Editing a nanobody against acyl carrier protein

A site that mixes exposed hydrocarbon with charged and polar groups poses a double problem: a binder must cover the greasy parts without stranding the others away from water or a partner. The target here, acyl carrier protein, presents such a surface, mostly on helices, and the binder is a nanobody of 123 residues. All structures are computed, and every outcome comes from comparing predicted interfaces, with nothing measured.

Target sequence: MSSQQVPSSLRDILADILEISPEEVTPELGVGTIDNWDSFRHLQAILAIEGEYGVQFDPSRIAELTTVSLIQAELVAKGATL

Starting nanobody: QVQLQESGGGLVQAGGSLRLSCTTSGRTSSLKIVSWFRQAPGEEREFVGAIIPSVGLADYADSVKGRFTISRDNAKNTFYLQMNSLKTEDTAVYYCAASDRPVRAREANAAYWGQGTQVTVSS

Predicted starting complex, target first:
Amino acid sequence: MSSQQVPSSLRDILADILEISPEEVTPELGVGTIDNWDSFRHLQAILAIEGEYGVQFDPSRIAELTTVSLIQAELVAKGATL
Amino acid sequence: QVQLQESGGGLVQAGGSLRLSCTTSGRTSSLKIVSWFRQAPGEEREFVGAIIPSVGLADYADSVKGRFTISRDNAKNTFYLQMNSLKTEDTAVYYCAASDRPVRAREANAAYWGQGTQVTVSS
């Protein structure tokens, strides 16, 4: 799926934190698909996303949110409007 | 509404160690990133390292990796930069910086900055 399927605010946060172009932020993008997505940047991204959408992810689940599509699903589950 | 104060700078021999402190005050529970930068005369400000306060995970510039360590005290309003195996090229003014928003840790665009503390490494 293309980056157009990713909400623009989520796409822009991830592009900024991961230092990649917005077009590279596809639903399939994940920790295992690019080298830049390390533990440090993952936590930065999660914190930025929580702030943007006004949600708080369950700490036990943060390590499982390893792709853009998983993050989108969790945001919806927490009541965010995408 | 966050204030930062560095301390612990001074003159040290090459090969020695020094610990810098960054004391934070104000709404410190909102801090998302705490970073250390340094600047030598005539040079641009250089990233040294950063810590995510909520979990204690740190990242470092390649030039200091293995020699410098960032930590936080148990009272949680002071961050440390432990500098070991110091070299003359580590001579600089060291700044702590912080942001209450997630920003690129390696860029000098943090919301709050200390006044800096001088570190001079002599041969």

Numbering is sequential along each chain and follows no antibody scheme. Edits are always to the binder, in its recognition loops CDR1, CDR2 and CDR3. Each mutant is made from the current lead, the best design so far, and compared with it. The starting design has no reliable placement on the target, so its residues have no assignable contacts.

The first mutant, L57F, puts an aromatic ring in place of a CDR2 leucine. Introduced into the current lead, it produces no net change in predicted binding. The placement remains uncertain, and the edit is set aside.

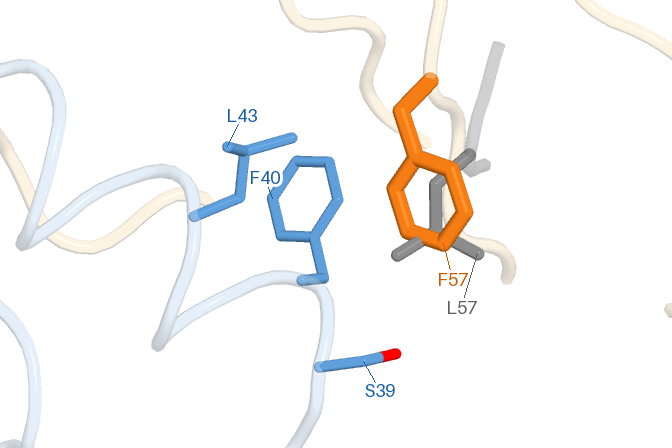
L57F is shown with the old side chain in gray, the new one in orange, and target residues S39, F40 and L43 in blue. Dashes in these pictures mark polar contacts in a single prediction; the text follows the consensus of the predictions, so the two can differ.

A58G removes a methyl group from the next position. After this edit, the binder is predicted to hold the target about as tightly as the current lead does. G58 grazes target F40, which brings no evident advantage, and alanine stays.

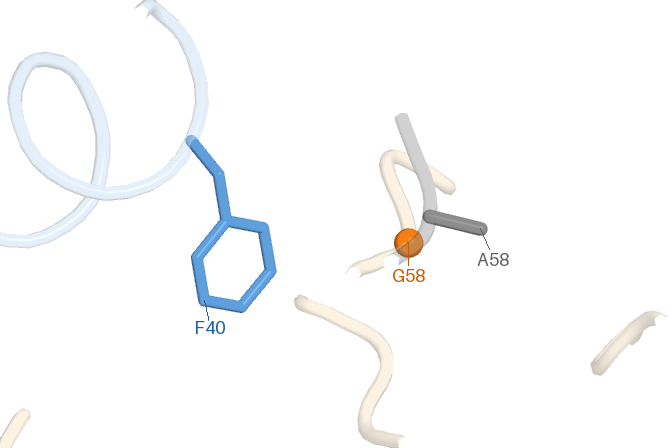
A58G is shown with target F40.

V103L lengthens a branched side chain in CDR3. This mutant is modelled as an equally effective binder. L103 makes only glancing contact with target Q44 and is not kept.

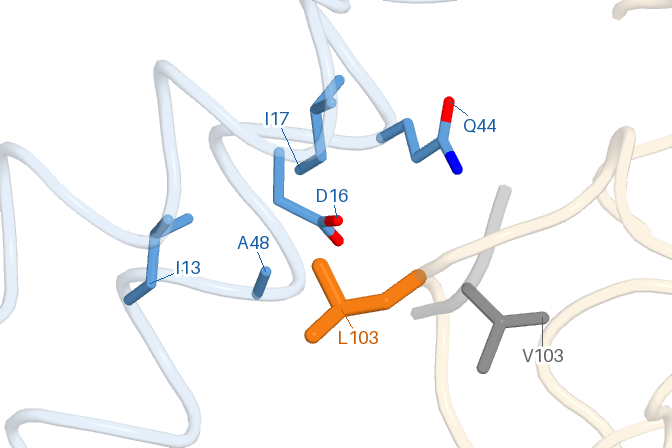
V103L is shown with target I13, D16, I17, Q44 and A48.

The next mutant combines V103L with D59N, which removes a CDR2 charge, and A105P, which restricts the CDR3 backbone. It is expected to bind on par with the current lead. No dependable pose emerges, and none of the edits is adopted.

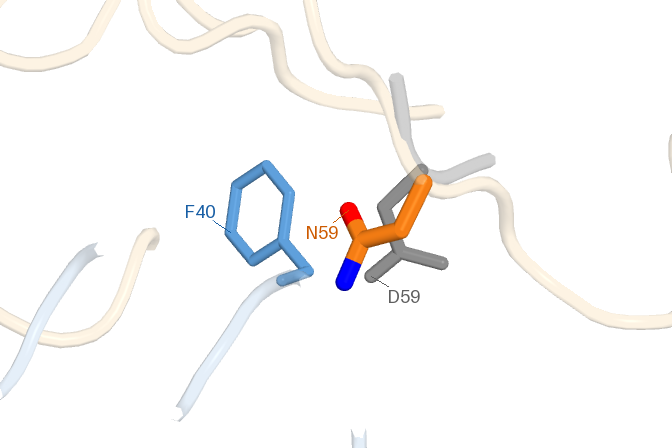
D59N is shown with target F40.

L57I moves the side chain's branch closer to the backbone. The model says this leaves binding about where it was. The nanobody's position is still unresolved, and leucine stays.

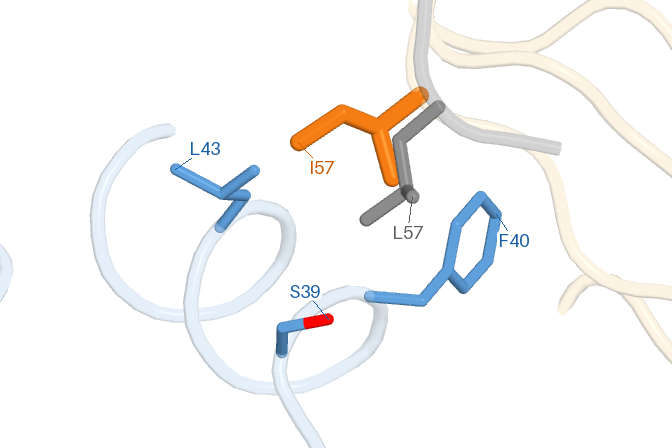
L57I is shown with target S39, F40 and L43.

D59Y exchanges a small acid for a large aromatic residue. In the predictions, it appears to compromise binding and is dropped. There are no trustworthy contacts to explain why.

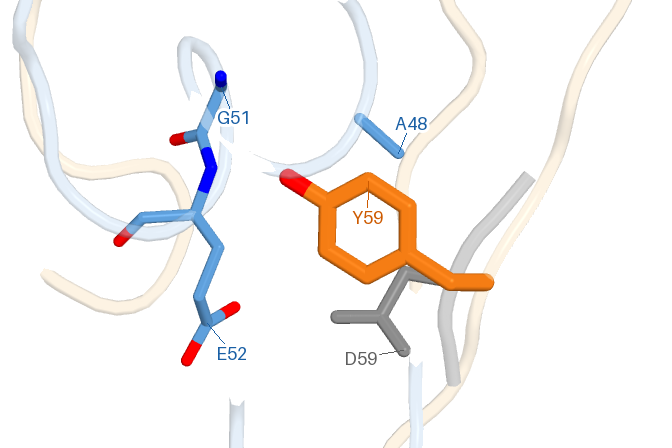
D59Y is shown with target A48, G51 and E52, the old binder laid onto the new pose.

V103I adds one carbon while keeping valine's branching. Introduced into the current lead, it yields neither gain nor loss in computed binding. The pose remains unsettled, and valine stays.

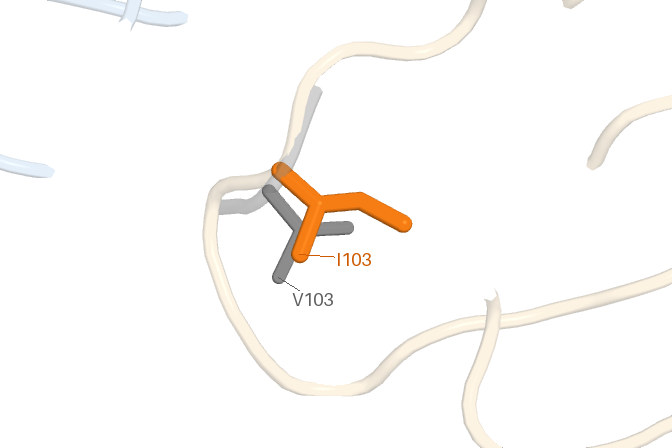
V103I is shown with no target residue close enough to draw.

L57Y gives CDR2 a ring tipped with a hydroxyl. After the edit, the predicted grip is about the same, again without a clear pose, so the current lead stands. Phenylalanine, isoleucine and tyrosine have all made little difference here, suggesting that this position alone cannot anchor the starting design.

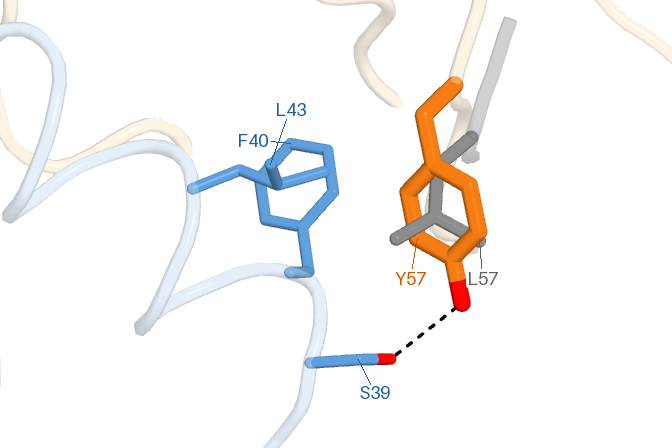
L57Y is shown with target S39, F40 and L43.

I33Y in CDR1 comes with I52M and L57W in CDR2, replacing three branched residues with two aromatics and a flexible methionine. This mutant is a weaker predicted binder and is discarded. With no reliable pose, the loss cannot be traced to any contact or single edit.

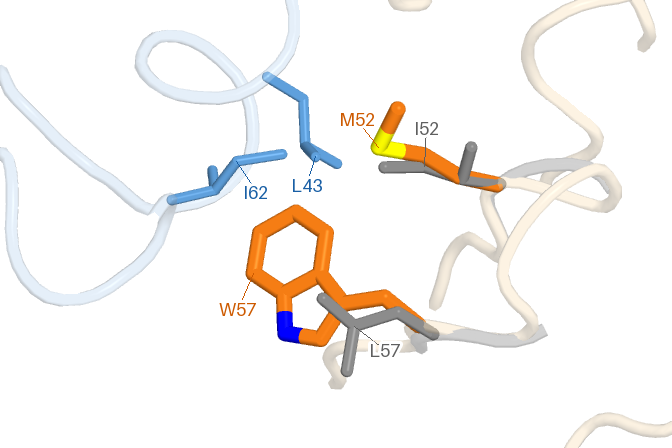
I52M and L57W are shown with target L43 and I62, the old binder laid onto the new pose.

I52N swaps hydrocarbon for a polar amide. The mutant is expected to bind more weakly than the current lead, so isoleucine stays. Lost hydrophobic surface may be the cause, but no dependable structure supports that guess.

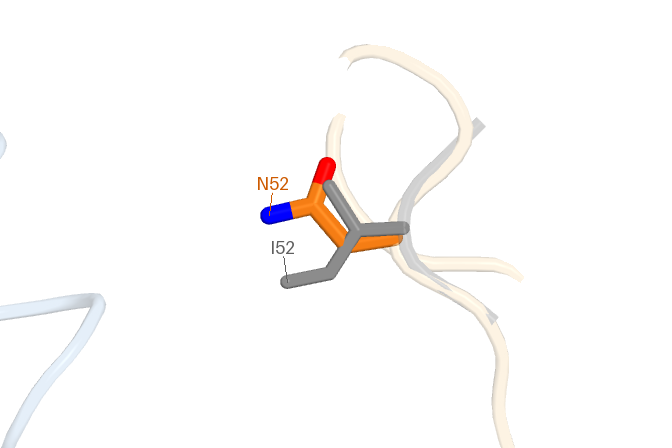
I52N is shown with the old binder laid onto the new pose and no target residue near enough to draw.

I52L, V55I and D59P reshape two hydrophobic side chains and put a proline into CDR2. The model says they weaken the interface, and they are left behind. The pose is too uncertain to offer a reason.

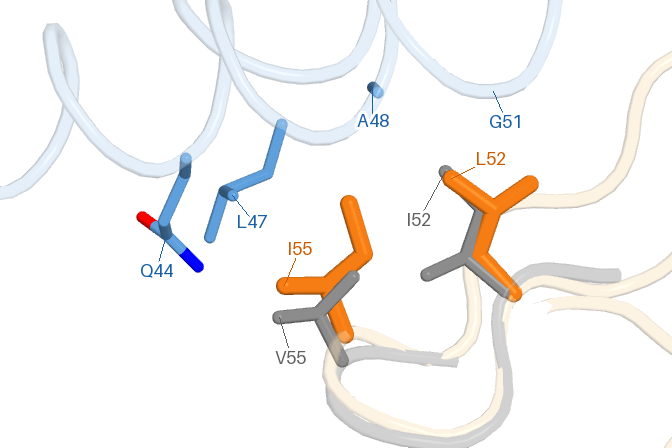
I52L and V55I are shown with target Q44, L47, A48 and G51, the old binder laid onto the new pose.

V103Y places an aromatic side chain in CDR3. In the predictions, it appears neutral and is not retained. Like leucine and isoleucine at this position, tyrosine is not enough to improve the starting design.

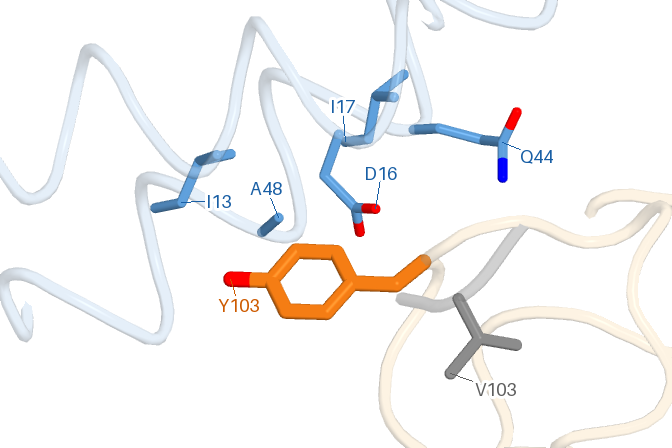
V103Y is shown with target I13, D16, I17, Q44 and A48.

V55Y makes the same exchange in CDR2. Introduced into the current lead, it produces a gain in predicted binding, and the nanobody takes a defined pose. Y55 rests against target L43, L47 and I62. Its broad ring probably spans a hydrophobic patch that valine is too short to cover. This mutant becomes the current lead.

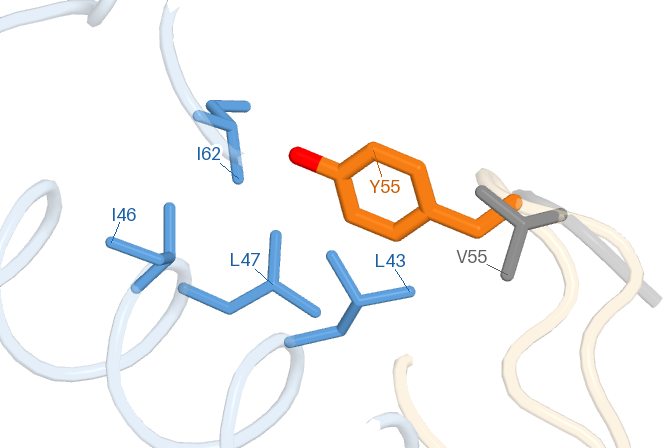
V55Y is shown with target L43, I46, L47 and I62.

Next come Y55I, P102L and V103N. Y55 covers the patch just described, P102 lies against target L47 and A48, and V103 brushes target Q44. After these edits, the binder is predicted to hold on far more loosely, and all are rejected. The defined pose disappears. Losing the ring at 55 is a plausible cause, though either CDR3 edit could contribute.

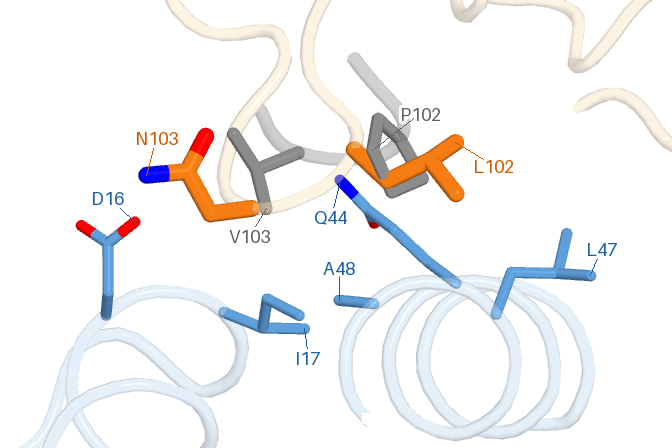
P102L and V103N are shown with target D16, I17, Q44, L47 and A48.

Another mutant carries I52T, P102A and R104N. In the current lead, I52 contacts target F40 and L43, P102 contacts target L47 and A48, and R104 forms a salt bridge with target D16. The mutant is modelled as an equally effective binder, so the current lead stays.

T52 keeps F40 but loses L43, while A102 keeps both of proline's partners. N104 hydrogen bonds to target E19 and the backbone of D16, and binder E107 comes near the like charge of D16. The new hydrogen bonds may offset the lost packing and less favorable charges.

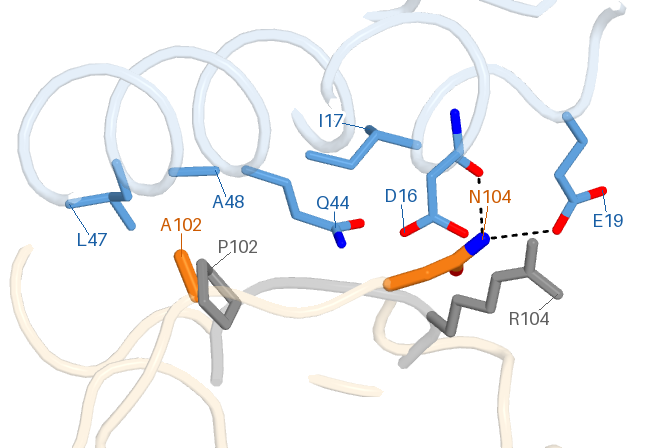
R104N and P102A are shown with target D16, I17, E19, Q44, L47 and A48.

Y55H, R104Y and R106S alter the tyrosine on the hydrophobic patch, the arginine paired with target D16, and an arginine near the like charge of target R41. This mutant is expected to bind far more weakly and is discarded. It has no reliable pose, whatever repulsion R106S might relieve. The smaller, more polar histidine may suit the patch poorly, and tyrosine may not replace the polar contacts at 104, but these effects cannot be separated.

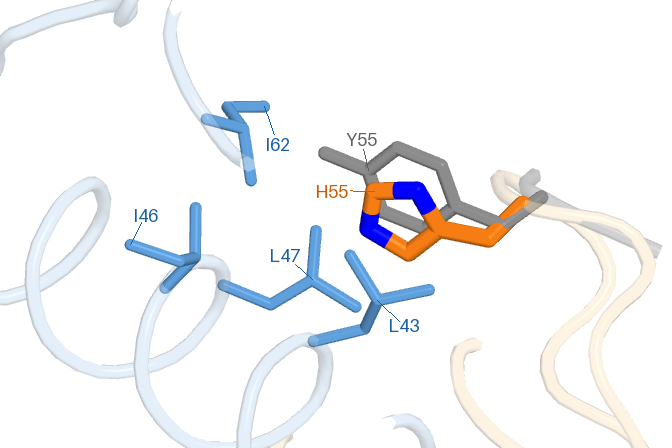
Y55H is shown with target L43, I46, L47 and I62, the mutant laid onto the earlier design's pose.

L57V, V103F and A105P arrive together. Beforehand, L57 sits against target S39, F40 and L43, V103 skims target Q44, and A105 contacts target F40. The model says the combination greatly strengthens the interface, and it becomes the current lead.

V57 retains F40 and L43, F103 makes a backbone hydrogen bond to Q44, and P105 lightly touches Q44. Elsewhere, binder A50 meets target F40, binder D59 forms a salt bridge with target R41, binder R104 settles against target D16, and binder R106 is no longer close to R41. Such scattered changes suggest that the loops seat differently, perhaps helped by proline's rigidity. No edit can take sole credit, and A105P was earlier part of a neutral combination.

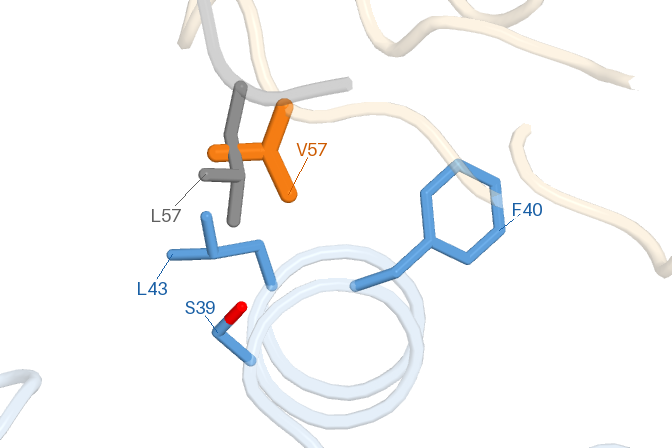
L57V is shown with target S39, F40 and L43.

Y55V, R104N and P105N follow. In the current lead, Y55 covers target L43 and L47, R104 lies along target D16, I17 and E19 with a salt bridge to E19, and P105 grazes target Q44. In the predictions, these edits appear to compromise binding severely, and they are dropped.

V55 scarcely reaches L43. N104 contacts I17 and hydrogen bonds to its backbone and to E19, while N105 only brushes D16 and Q44. Binder A50 loses target F40, and binder R106 again approaches target R41. Since R104N was tolerated in another combination, suspicion falls more on the lost ring or the lost proline.

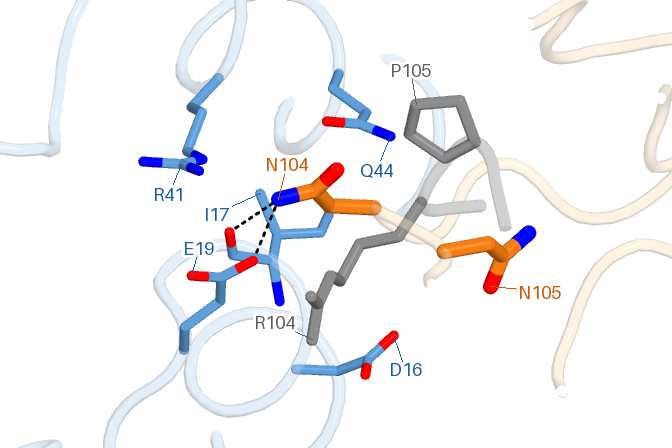
R104N and P105N are shown with target D16, I17, E19, R41 and Q44.

A111D adds a negative charge at a CDR3 position with no persistent target contact. Introduced into the current lead, it produces a gain in predicted binding and is kept. D111 has no lasting contact either, but F103 gains packing against target I17 and A48, and P105 against target F40. The salt bridge from D59 to target R41, the F103 hydrogen bond to target Q44 and the packing of R104 against target D16 are lost. An indirect effect on loop shape is possible, though the contacts do not establish the cause.

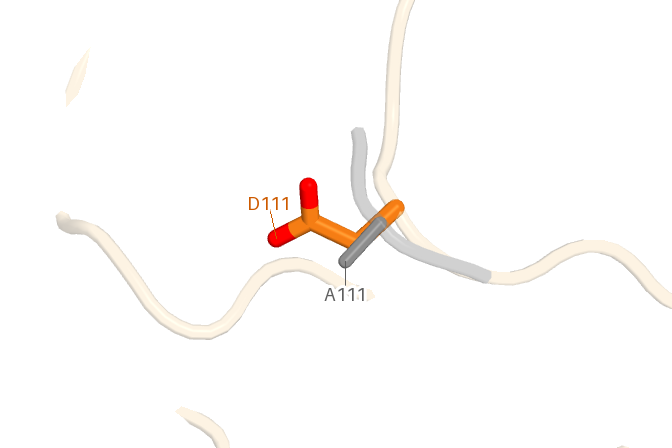
A111D is shown with no target residue close enough to draw.

The best design overall carries V55Y, L57V, V103F, A105P and A111D. It is predicted to bind far better than the start, with a confidently modelled interface.

Final nanobody: QVQLQESGGGLVQAGGSLRLSCTTSGRTSSLKIVSWFRQAPGEEREFVGAIIPSYGVADYADSVKGRFTISRDNAKNTFYLQMNSLKTEDTAVYYCAASDRPFRPREANADYWGQGTQVTVSS

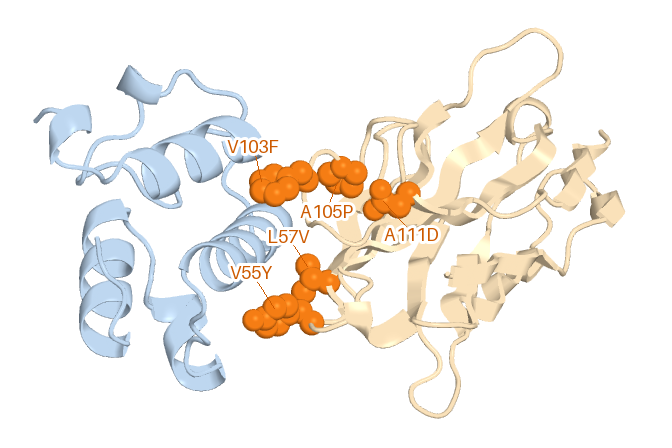
The whole final complex is shown with the target in pale blue, the binder in pale orange, and side chains that differ from the start as orange spheres.

The predictions favor a binder that covers this target's hydrophobic helical surface with both CDR2 and CDR3. In CDR2, the clearest preference is tyrosine at 55, lying across target L43, L47 and I62. Small or branched nonpolar residues, A50, I52 and V57, gather around target F40, with the latter two also reaching L43. In CDR3, P102 covers target L47 and A48 and makes a backbone hydrogen bond to target Q44, the F103 ring meets target I13, I17 and A48, and P105 adds to the packing around F40. V57, F103 and P105 are supported as a set, whereas aspartate at 111 helps as a single edit, apparently indirectly.

At the acidic edge, the predictions favor a polar partner at 104: arginine pairs with target D16, and asparagine is tolerated in one combination. Two like-charge pairings remain, binder D59 near target D38 and binder R106 near target R41, but no mutant that replaces either binder residue improves predicted binding. D59Y and I52N each set the starting design back and are best avoided. Above all, the predictions argue against a smaller side chain at 55, since every mutant that gives up that tyrosine, always alongside other edits, fares far worse.